Biochemist: An arginine sits on a loop beside a patch of hydrophobic helix residues in our target, the Bifidobacterium ribonuclease VapC. The binder is an antibody Fv.

Target sequence: MNGGADARRYLLDTNVLSEAMKRDCDPHVLDFLQSLDLPQAFISTISVTELLHGIERLPDGKRRRQLEQALEHLLATFGSRILPFDLPASLNCAAMLAMRERNGRPTAFADAQIAATAKANACVVATRNIKDFEGAGVQLVDPWDF

Starting binder: VH: QVQLQHSGGGLEQPGGSLRISCAASGFIHGFMDSSWVRQAPGKGLQWVSTIDADDGETHYADSVRGRFTVSRDTSKNMVYLQMNSLRVEDTALYYCVKSKGESFFWGQGTLVTVSS VL: DIQMTQSPATLSVSPGETVTLSCRASQSVGSSVAWYRHKAGQAPMILVSGPRSRQSGAPARFSGSGYGTEFTLTITSLQSEDFAVYYCLQYNSYPYTFGQGTKVEVK

The two are predicted to dock like this:
Amino acid sequence: MNGGADARRYLLDTNVLSEAMKRDCDPHVLDFLQSLDLPQAFISTISVTELLHGIERLPDGKRRRQLEQALEHLLATFGSRILPFDLPASLNCAAMLAMRERNGRPTAFADAQIAATAKANACVVATRNIKDFEGAGVQLVDPWDF
Amino acid sequence: QVQLQHSGGGLEQPGGSLRISCAASGFIHGFMDSSWVRQAPGKGLQWVSTIDADDGETHYADSVRGRFTVSRDTSKNMVYLQMNSLRVEDTALYYCVKSKGESFFWGQGTLVTVSS
Amino acid sequence: DIQMTQSPATLSVSPGETVTLSCRASQSVGSSVAWYRHKAGQAPMILVSGPRSRQSGAPARFSGSGYGTEFTLTITSLQSEDFAVYYCLQYNSYPYTFGQGTKVEVK
Repeated sequence: MNGGADARRYLLDTNVLSEAMKRDCDPHVLDFLQSLDLPQAFISTISVTELLHGIERLPDGKRRRQLEQALEHLLATFGSRILPFDLPASLNCAAMLAMRERNGRPTAFADAQIAATAKANACVVATRNIKDFEGAGVQLVDPWDF
Repeated sequence: QVQLQHSGGGLEQPGGSLRISCAASGFIHGFMDSSWVRQAPGKGLQWVSTIDADDGETHYADSVRGRFTVSRDTSKNMVYLQMNSLRVEDTALYYCVKSKGESFFWGQGTLVTVSS
Repeated sequence: DIQMTQSPATLSVSPGETVTLSCRASQSVGSSVAWYRHKAGQAPMILVSGPRSRQSGAPARFSGSGYGTEFTLTITSLQSEDFAVYYCLQYNSYPYTFGQGTKVEVK
């Protein structure tokens, strides 16, 4: 008998977070994100880096300031649910990189870090780029197909 | 699943103060504009105030400007309406409304009654 | 302030008919118009916005259309609960403003 609670944990990849920050977010992604209770949603410090890097490259202006405020809000919302790339994640990451290389499907280091962080924390990875994570030993969901 | 929860309504006298609040349980609601919309008995909907998700700017209907303050606590995903100098015409069912693009999401409302 | 002008003020129709309500903005509001239905003694129900996007819980017989300054709400196969007052709202520019309403009543 499966007696589990409906408390599945999701690590949201950078592309999902970028979509959430848009004013005209894809309706399927919006529906997916609405189906999550706040305690179910996690993000990686790697995604924080990627989002901030993208903002830092923008010229000064209203759009940049809006995105800075959105990122600040995101950080406040997630708090302790911002997962670091720590030792358990590092061990998973090394194994994932090697496995993907042996299978002829090498993985970008950032993607491997995100997947390994998810594995270390028993999270499903929510991402648009399912193929970049296949075979990495983590469960996947594509919010655009929700 | 419950997405928006109201609290803080009640009865007050003219000139009094009351704070109502709206708690969101979903991650995405923190990235939406938050509005207060009210319905007085026997009347249609009236927009009261909005706090912009992107820059936190606040906006008010003329009838409440200077008396009401909308605010948010981003760490708790809470939206507040502080209502000061209450008047009888502020009596209404107050709705928390979250919006993103063309999508609107409504709370159940909380009743505020102002009478002597 | 952007004035929203609704027409007609009153519409007398029979159940099952298809009706179209109009709303005109005093200046362009792009696509940022919403419609709601208000029945006496009940909470209002938001129907459509943007203006084509049907809101959660709104029956499929409601459809919105328009852009700029001219907007319509179409109700196909009018049901008994649809005899009510309908309001348009612009949410393009602060302050957000409502039309004066169109009463849909049984013929």

Structural biologist: All structures and binding effects here are computed estimates, untested by experiment. Numbering is sequential along each chain. HC and LC mark the binder's heavy and light chains; unlabelled residues are the target's. Each round is compared with the parent, the best design so far.

Biochemist: In CDR-H1, HC Phe27 rests against Leu12, Ala20, Leu33 and Phe78; in CDR-H2, HC Asp54 salt-bridges Arg23. Is binding impaired by HC Phe27Arg + Asp54Leu?

Structural biologist: Yes, predicted binding is impaired. HC Arg27 turns to Asp37 and the Gln34 and Ser35 backbone, while HC Leu54 meets Met21. Losing hydrophobic packing, the Arg23 bridge or both probably outweighs these gains.

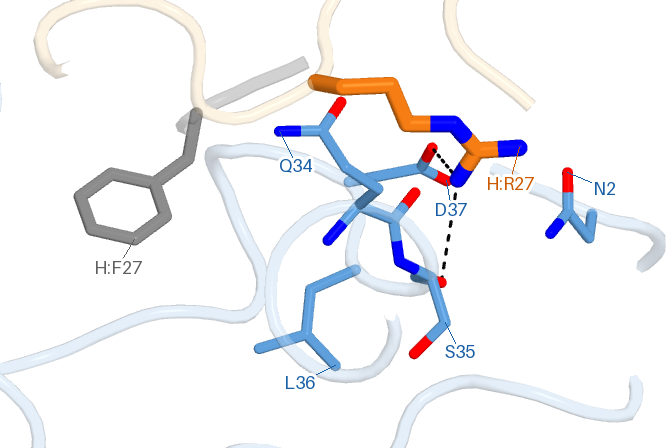
HC Phe27Arg near Gln34, Ser35 and Asp37, with the old side chain gray, the new orange and target residues blue. The close-ups each come from a single predicted structure, whose polar contacts are dashed; the discussion ignores those that don't recur across predictions.

Biochemist: HC Asp55, in CDR-H2, grazes Gln69. Weaker or stronger: the binder with HC Asp55Thr?

Structural biologist: Stronger in the model, so it becomes the parent. Threonine packs against Gln69, perhaps helped by its methyl group, although HC Asp54 loses its salt bridge.

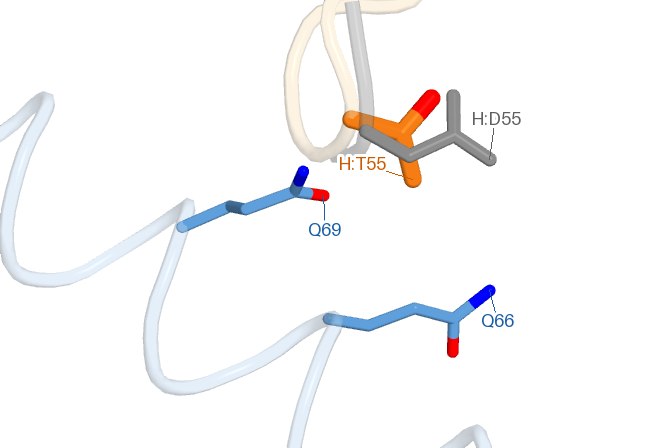
HC Asp55Thr with Gln66 and Gln69.

Biochemist: HC Ser103, in CDR-H3, just reaches Leu30. Tell me if HC Ser103Ile compromises binding.

Structural biologist: Yes, modelled binding is compromised. Isoleucine packs against Leu30, but HC Lys100 loses Cys25 and HC Gly101 its backbone hydrogen bond to Arg23. The bulk may displace the loop.

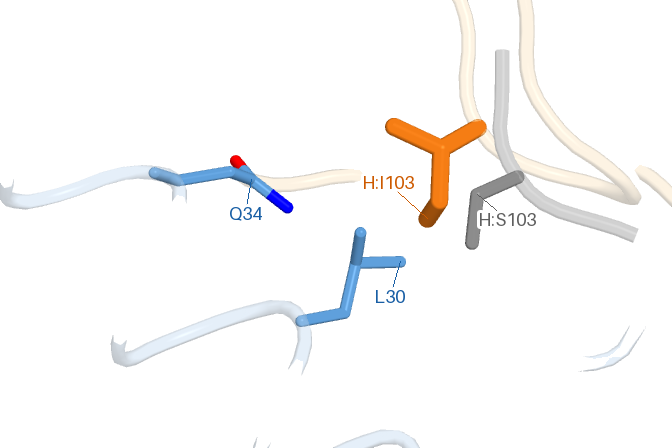
HC Ser103Ile with Leu30 and Gln34.

Biochemist: HC Phe27 lies among hydrophobic residues including Leu33 and Phe78; HC Lys100 hydrogen-bonds to the Ala20 and Lys22 backbone. In what direction, if any, would HC Phe27Leu + Lys100Ser move binding?

Structural biologist: Sharply downward, by prediction, and no reliable pose emerges. Shortening both side chains may remove anchors, but I can't apportion the blame.

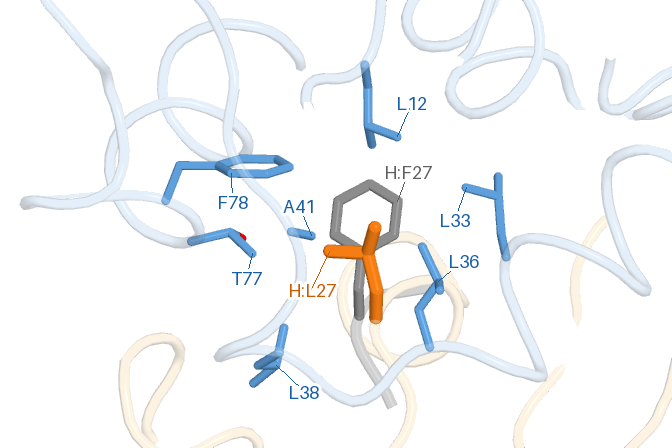
HC Phe27Leu with Leu12, Leu33 and Phe78.

Biochemist: HC Asp54 now only skims Met21, Gln69 and Ala70. Is HC Asp54Ser expected to increase affinity?

Structural biologist: No; a decrease is expected. Serine also makes little contact, and HC Phe31 trades Leu74 for Met21. The contacts offer no clear explanation.

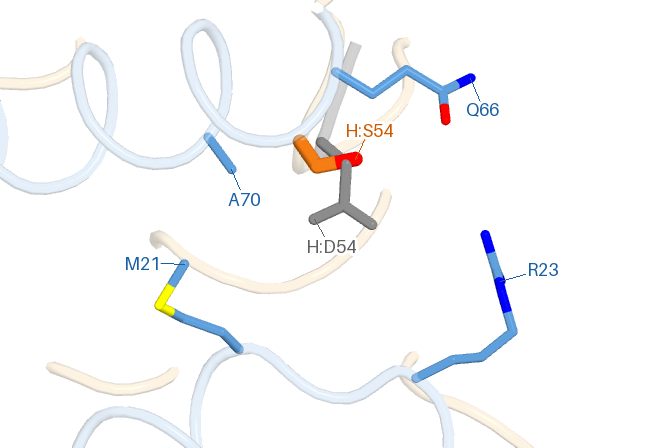
HC Asp54Ser with Met21, Arg23 and Ala70.

Biochemist: HC Ile28, in CDR-H1, sits against Leu33 and Gln34. Statement: HC Ile28Leu would impair recognition. True?

Structural biologist: True, predicted recognition is severely impaired, with no trustworthy pose. Since these are isomers, isoleucine's branching near the backbone may matter.

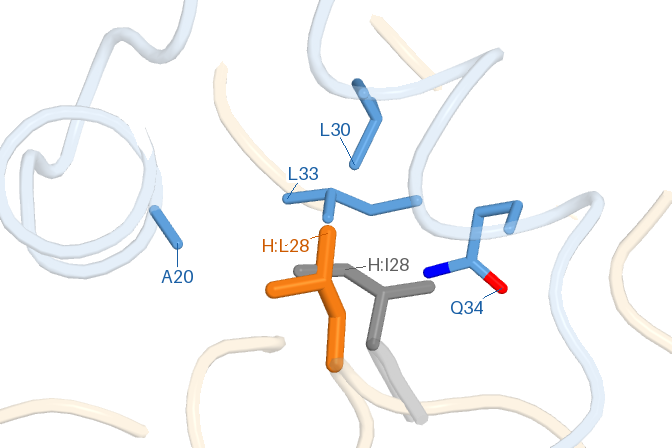
HC Ile28Leu with Ala20, Leu33 and Gln34.

Biochemist: HC Gly26 brushes Leu36, Asp37 and Leu38; HC Gly101 makes a backbone hydrogen bond with Arg23. Is binding impaired by HC Gly26Asn + Gly101Ser?

Structural biologist: Not at all; predicted binding is enhanced, and both are carried forward. HC Asn26 hydrogen-bonds to the backbone of Leu33, Gln34 and Leu36, and HC Ser101 to that of Arg23 and Cys25. Small polar groups seem to suit this exposed backbone, though either substitution could be responsible.

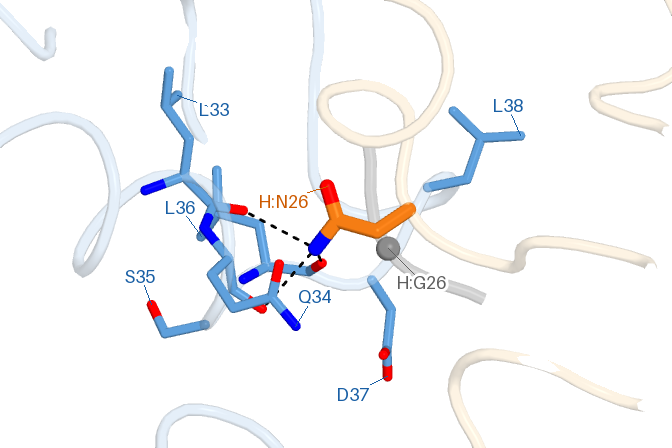
HC Gly26Asn with Leu33, Gln34 and Leu36.

Biochemist: HC Asn26 holds those bonds, while HC Thr55 is now only lightly against Gln66 and Gln69. Weaker or stronger: the binder with HC Asn26Gly + Thr55Asp?

Structural biologist: Weaker, the model says. Glycine gives up the side-chain hydrogen bonds, while aspartate stays peripheral. That suggests HC Asn26 matters, without isolating it.

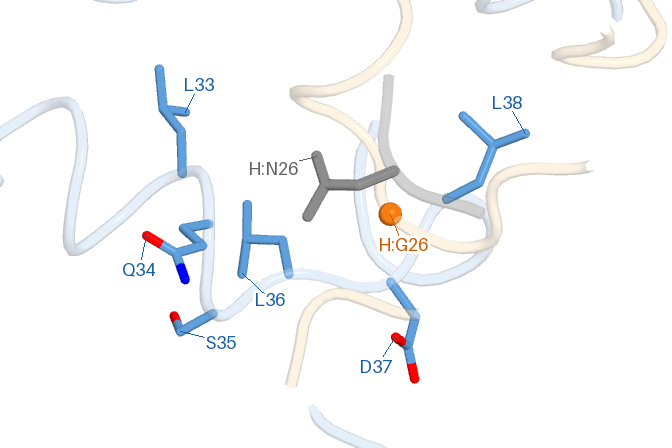
HC Asn26Gly with Leu33, Gln34 and Leu36.

Biochemist: In this parent, HC Asp54 bridges to Arg23 again and contacts Gln66. Tell me if HC Asp54Ser compromises binding here.

Structural biologist: Yes, computed binding suffers. Neutral serine cannot keep the salt bridge. It also did worse when that bridge was absent, so the pairing is probably only part of the reason.

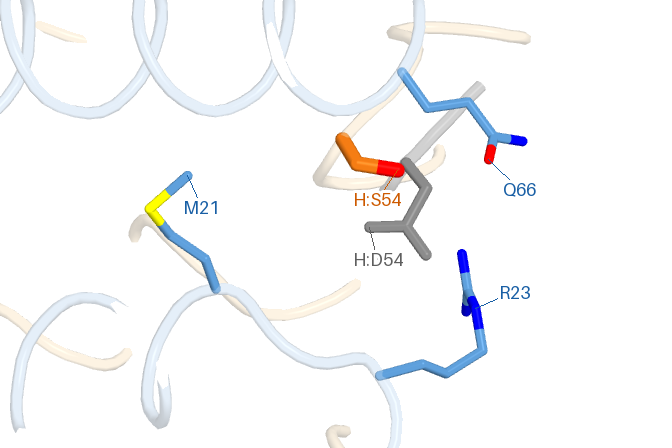
HC Asp54Ser with Met21, Arg23 and Gln66.

Biochemist: HC Phe27 contacts Leu12, Leu33, Ala41 and Phe78; HC Phe31 contacts Met21, Ala70, His73 and Leu74. Which way, if any, would HC Phe27Gly + Phe31Tyr move binding?

Structural biologist: Far downward in the prediction, with no dependable pose. Removing a packed ring could be enough, but the added hydroxyl isn't tested separately.

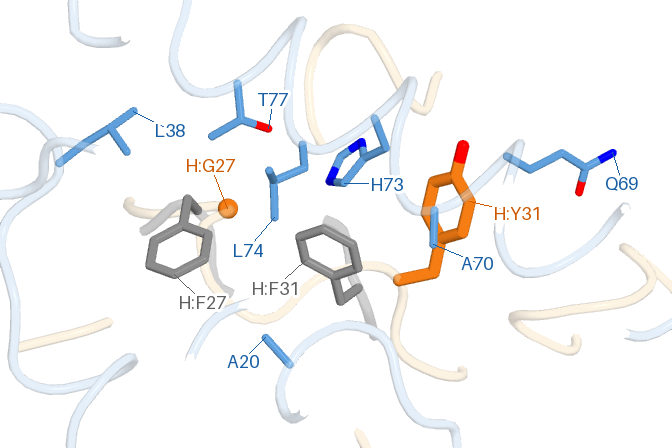
HC Phe27Gly + Phe31Tyr with Ala20, His73 and Leu74.

Biochemist: HC Asp54 pairs with Arg23, and HC Ser103 skims Leu30. Is HC Asp54Thr + Ser103Met expected to increase affinity?

Structural biologist: No; a decrease is expected. The bridge goes, and methionine packs against Leu30 while HC Lys100 loses Cys25. Both changes echo earlier losses, so either may contribute.

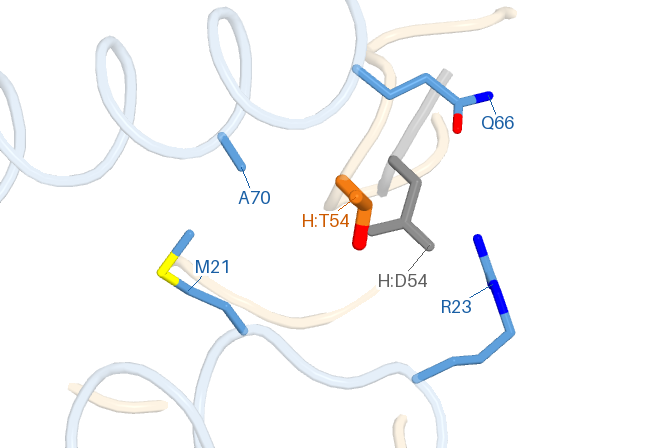
HC Asp54Thr with Met21, Arg23 and Gln66.

Biochemist: LC Ser56, in CDR-L2, grazes Asp31. Statement: LC Ser56Tyr would impair recognition. True?

Structural biologist: Not true; predicted recognition stays about steady, and the parent stands. Tyrosine leans on Asp31, but an edge contact with a charged residue probably adds little.

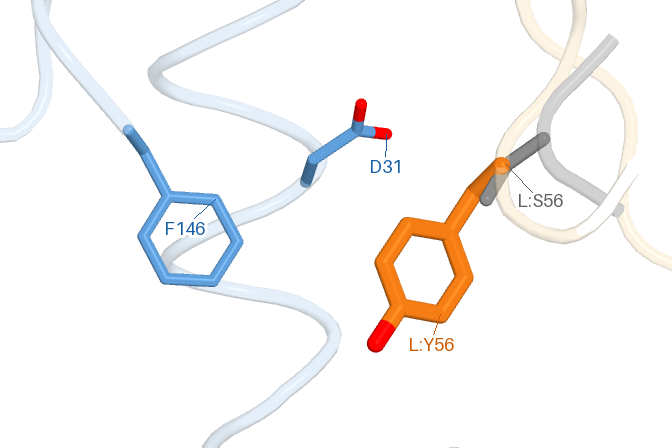
LC Ser56Tyr with Asp31 and Phe146.

Biochemist: HC Ile28 now nestles against Ala20, Leu30 and Leu33. Is binding impaired by HC Ile28Gln?

Structural biologist: Yes, heavily, by prediction. Glutamine keeps Leu33 and hydrogen-bonds to Gln34, but loses Ala20 and Leu30. An amide seems a poor match for this hydrophobic surface.

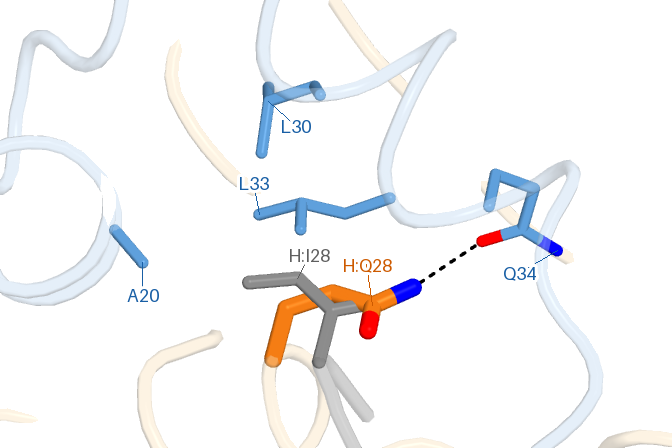
HC Ile28Gln with Ala20, Leu30, Leu33 and Gln34.

Biochemist: HC Asn26 bonds to the backbone around Gln34, and LC Ser56 brushes Asp31. Weaker or stronger: the binder with HC Asn26Tyr + LC Ser56Thr?

Structural biologist: Much weaker, as modelled. HC Tyr26 rests on Gln34 without those bonds, HC His29 loses its bond to Gln34, and LC Thr56 has no lasting contact. I suspect the lost hydrogen bonds, though both substitutions come together.

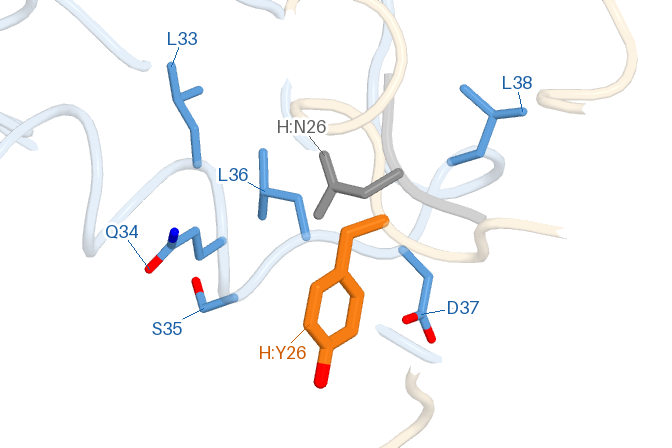
HC Asn26Tyr with Leu33, Gln34 and Leu36.

Biochemist: HC Ile28 covers Ala20, Leu30 and Leu33; HC Phe105, in CDR-H3, lies against Gln34. Tell me if HC Ile28Trp + Phe105His compromises binding.

Structural biologist: Yes, predicted binding is compromised. Tryptophan reaches Leu12, Leu17 and Phe78, and histidine hydrogen-bonds to Gln34. But HC Phe27 loses Leu12, and HC Asn26 its bonds to Leu33 and Leu36, so the large ring may crowd its neighbors.

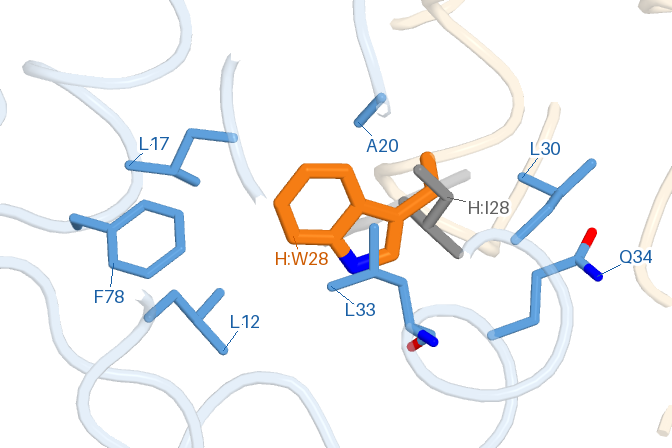
HC Ile28Trp with Leu12, Leu17, Leu33 and Phe78.

Biochemist: HC Phe27 sits against Leu12, Leu33, Ala41 and Phe78. In what direction, if any, would HC Phe27Tyr move binding?

Structural biologist: Upward, by prediction, making a new parent. The ring shifts to pack against Leu17, Ala20, His73, Leu74 and Phe78, and the hydroxyl hydrogen-bonds to the Leu17 backbone. Tyrosine probably gains by keeping aromatic packing while adding a polar anchor.

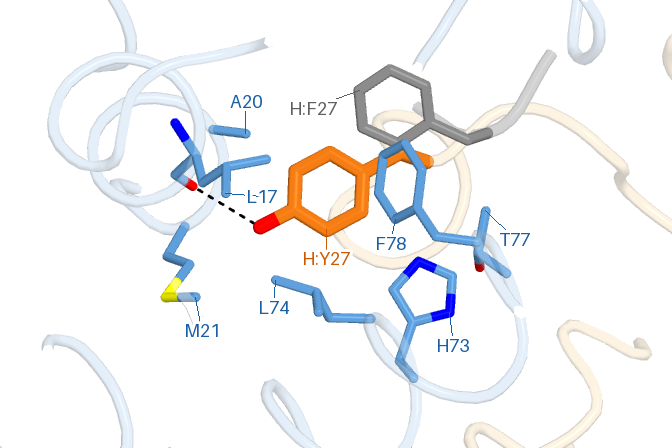
HC Phe27Tyr with Leu17, Ala20, His73, Leu74 and Phe78.

Biochemist: Neither HC Thr55 nor LC Val33, in CDR-L1, now has a persistent target contact. Is HC Thr55Asp + LC Val33Leu expected to increase affinity?

Structural biologist: No; essentially no change is expected, and the parent stays. Aspartate only brushes Lys62 and leucine makes no stable contact, so both seem peripheral in this pose.

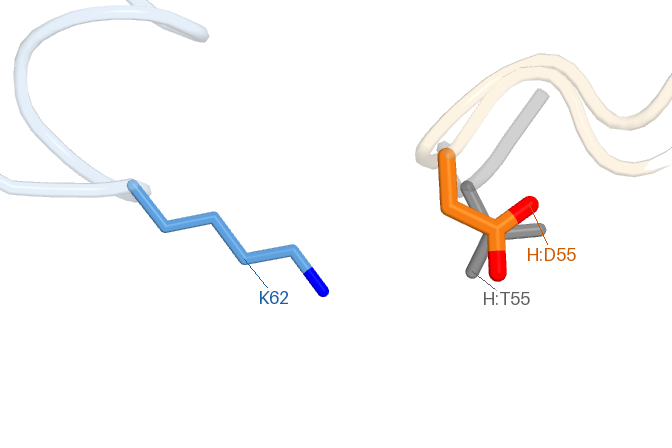
HC Thr55Asp with Lys62.

Biochemist: Which design is best overall?

Structural biologist: The one carrying HC Gly26Asn + Phe27Tyr + Asp55Thr + Gly101Ser. Its predicted binding is far better than the starting binder's, with a confidently modelled interface.

Final binder: VH: QVQLQHSGGGLEQPGGSLRISCAASNYIHGFMDSSWVRQAPGKGLQWVSTIDADTGETHYADSVRGRFTVSRDTSKNMVYLQMNSLRVEDTALYYCVKSKSESFFWGQGTLVTVSS VL: DIQMTQSPATLSVSPGETVTLSCRASQSVGSSVAWYRHKAGQAPMILVSGPRSRQSGAPARFSGSGYGTEFTLTITSLQSEDFAVYYCLQYNSYPYTFGQGTKVEVK

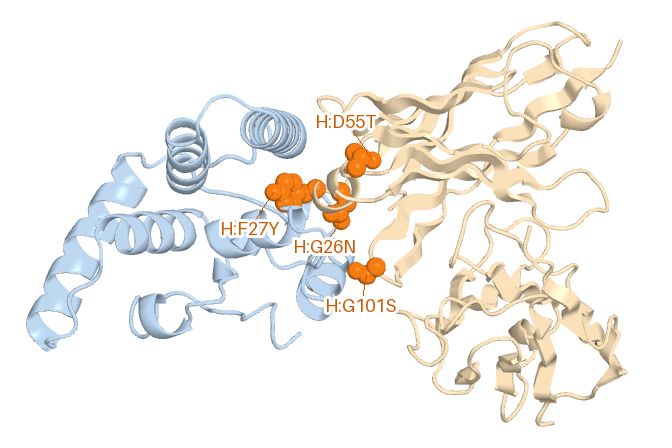
The final complex, with the target pale blue, the binder pale orange and side chains that differ from the start as orange spheres.

Biochemist: What does this target want from a binder?

Structural biologist: The predictions favor an interface led by CDR-H1: HC Tyr27 among the hydrophobic helix residues, HC Ile28 against Ala20 and Leu33, and HC Asn26 bonding to exposed backbone. HC Phe31 covers Met21 and His73, though it is never varied alone. Around Arg23 they favor acidic partners, with HC Asp33, Asp52 and Asp54 all forming salt bridges, and HC Lys100 bonding to nearby backbone.

They argue against losing the ring at HC 27, reshaping HC Ile28 or making it polar, replacing HC Asp54, and adding bulk at HC 103. The light-chain substitutions tried offer no predicted gain, and new contacts seem to help little when they cost established anchors.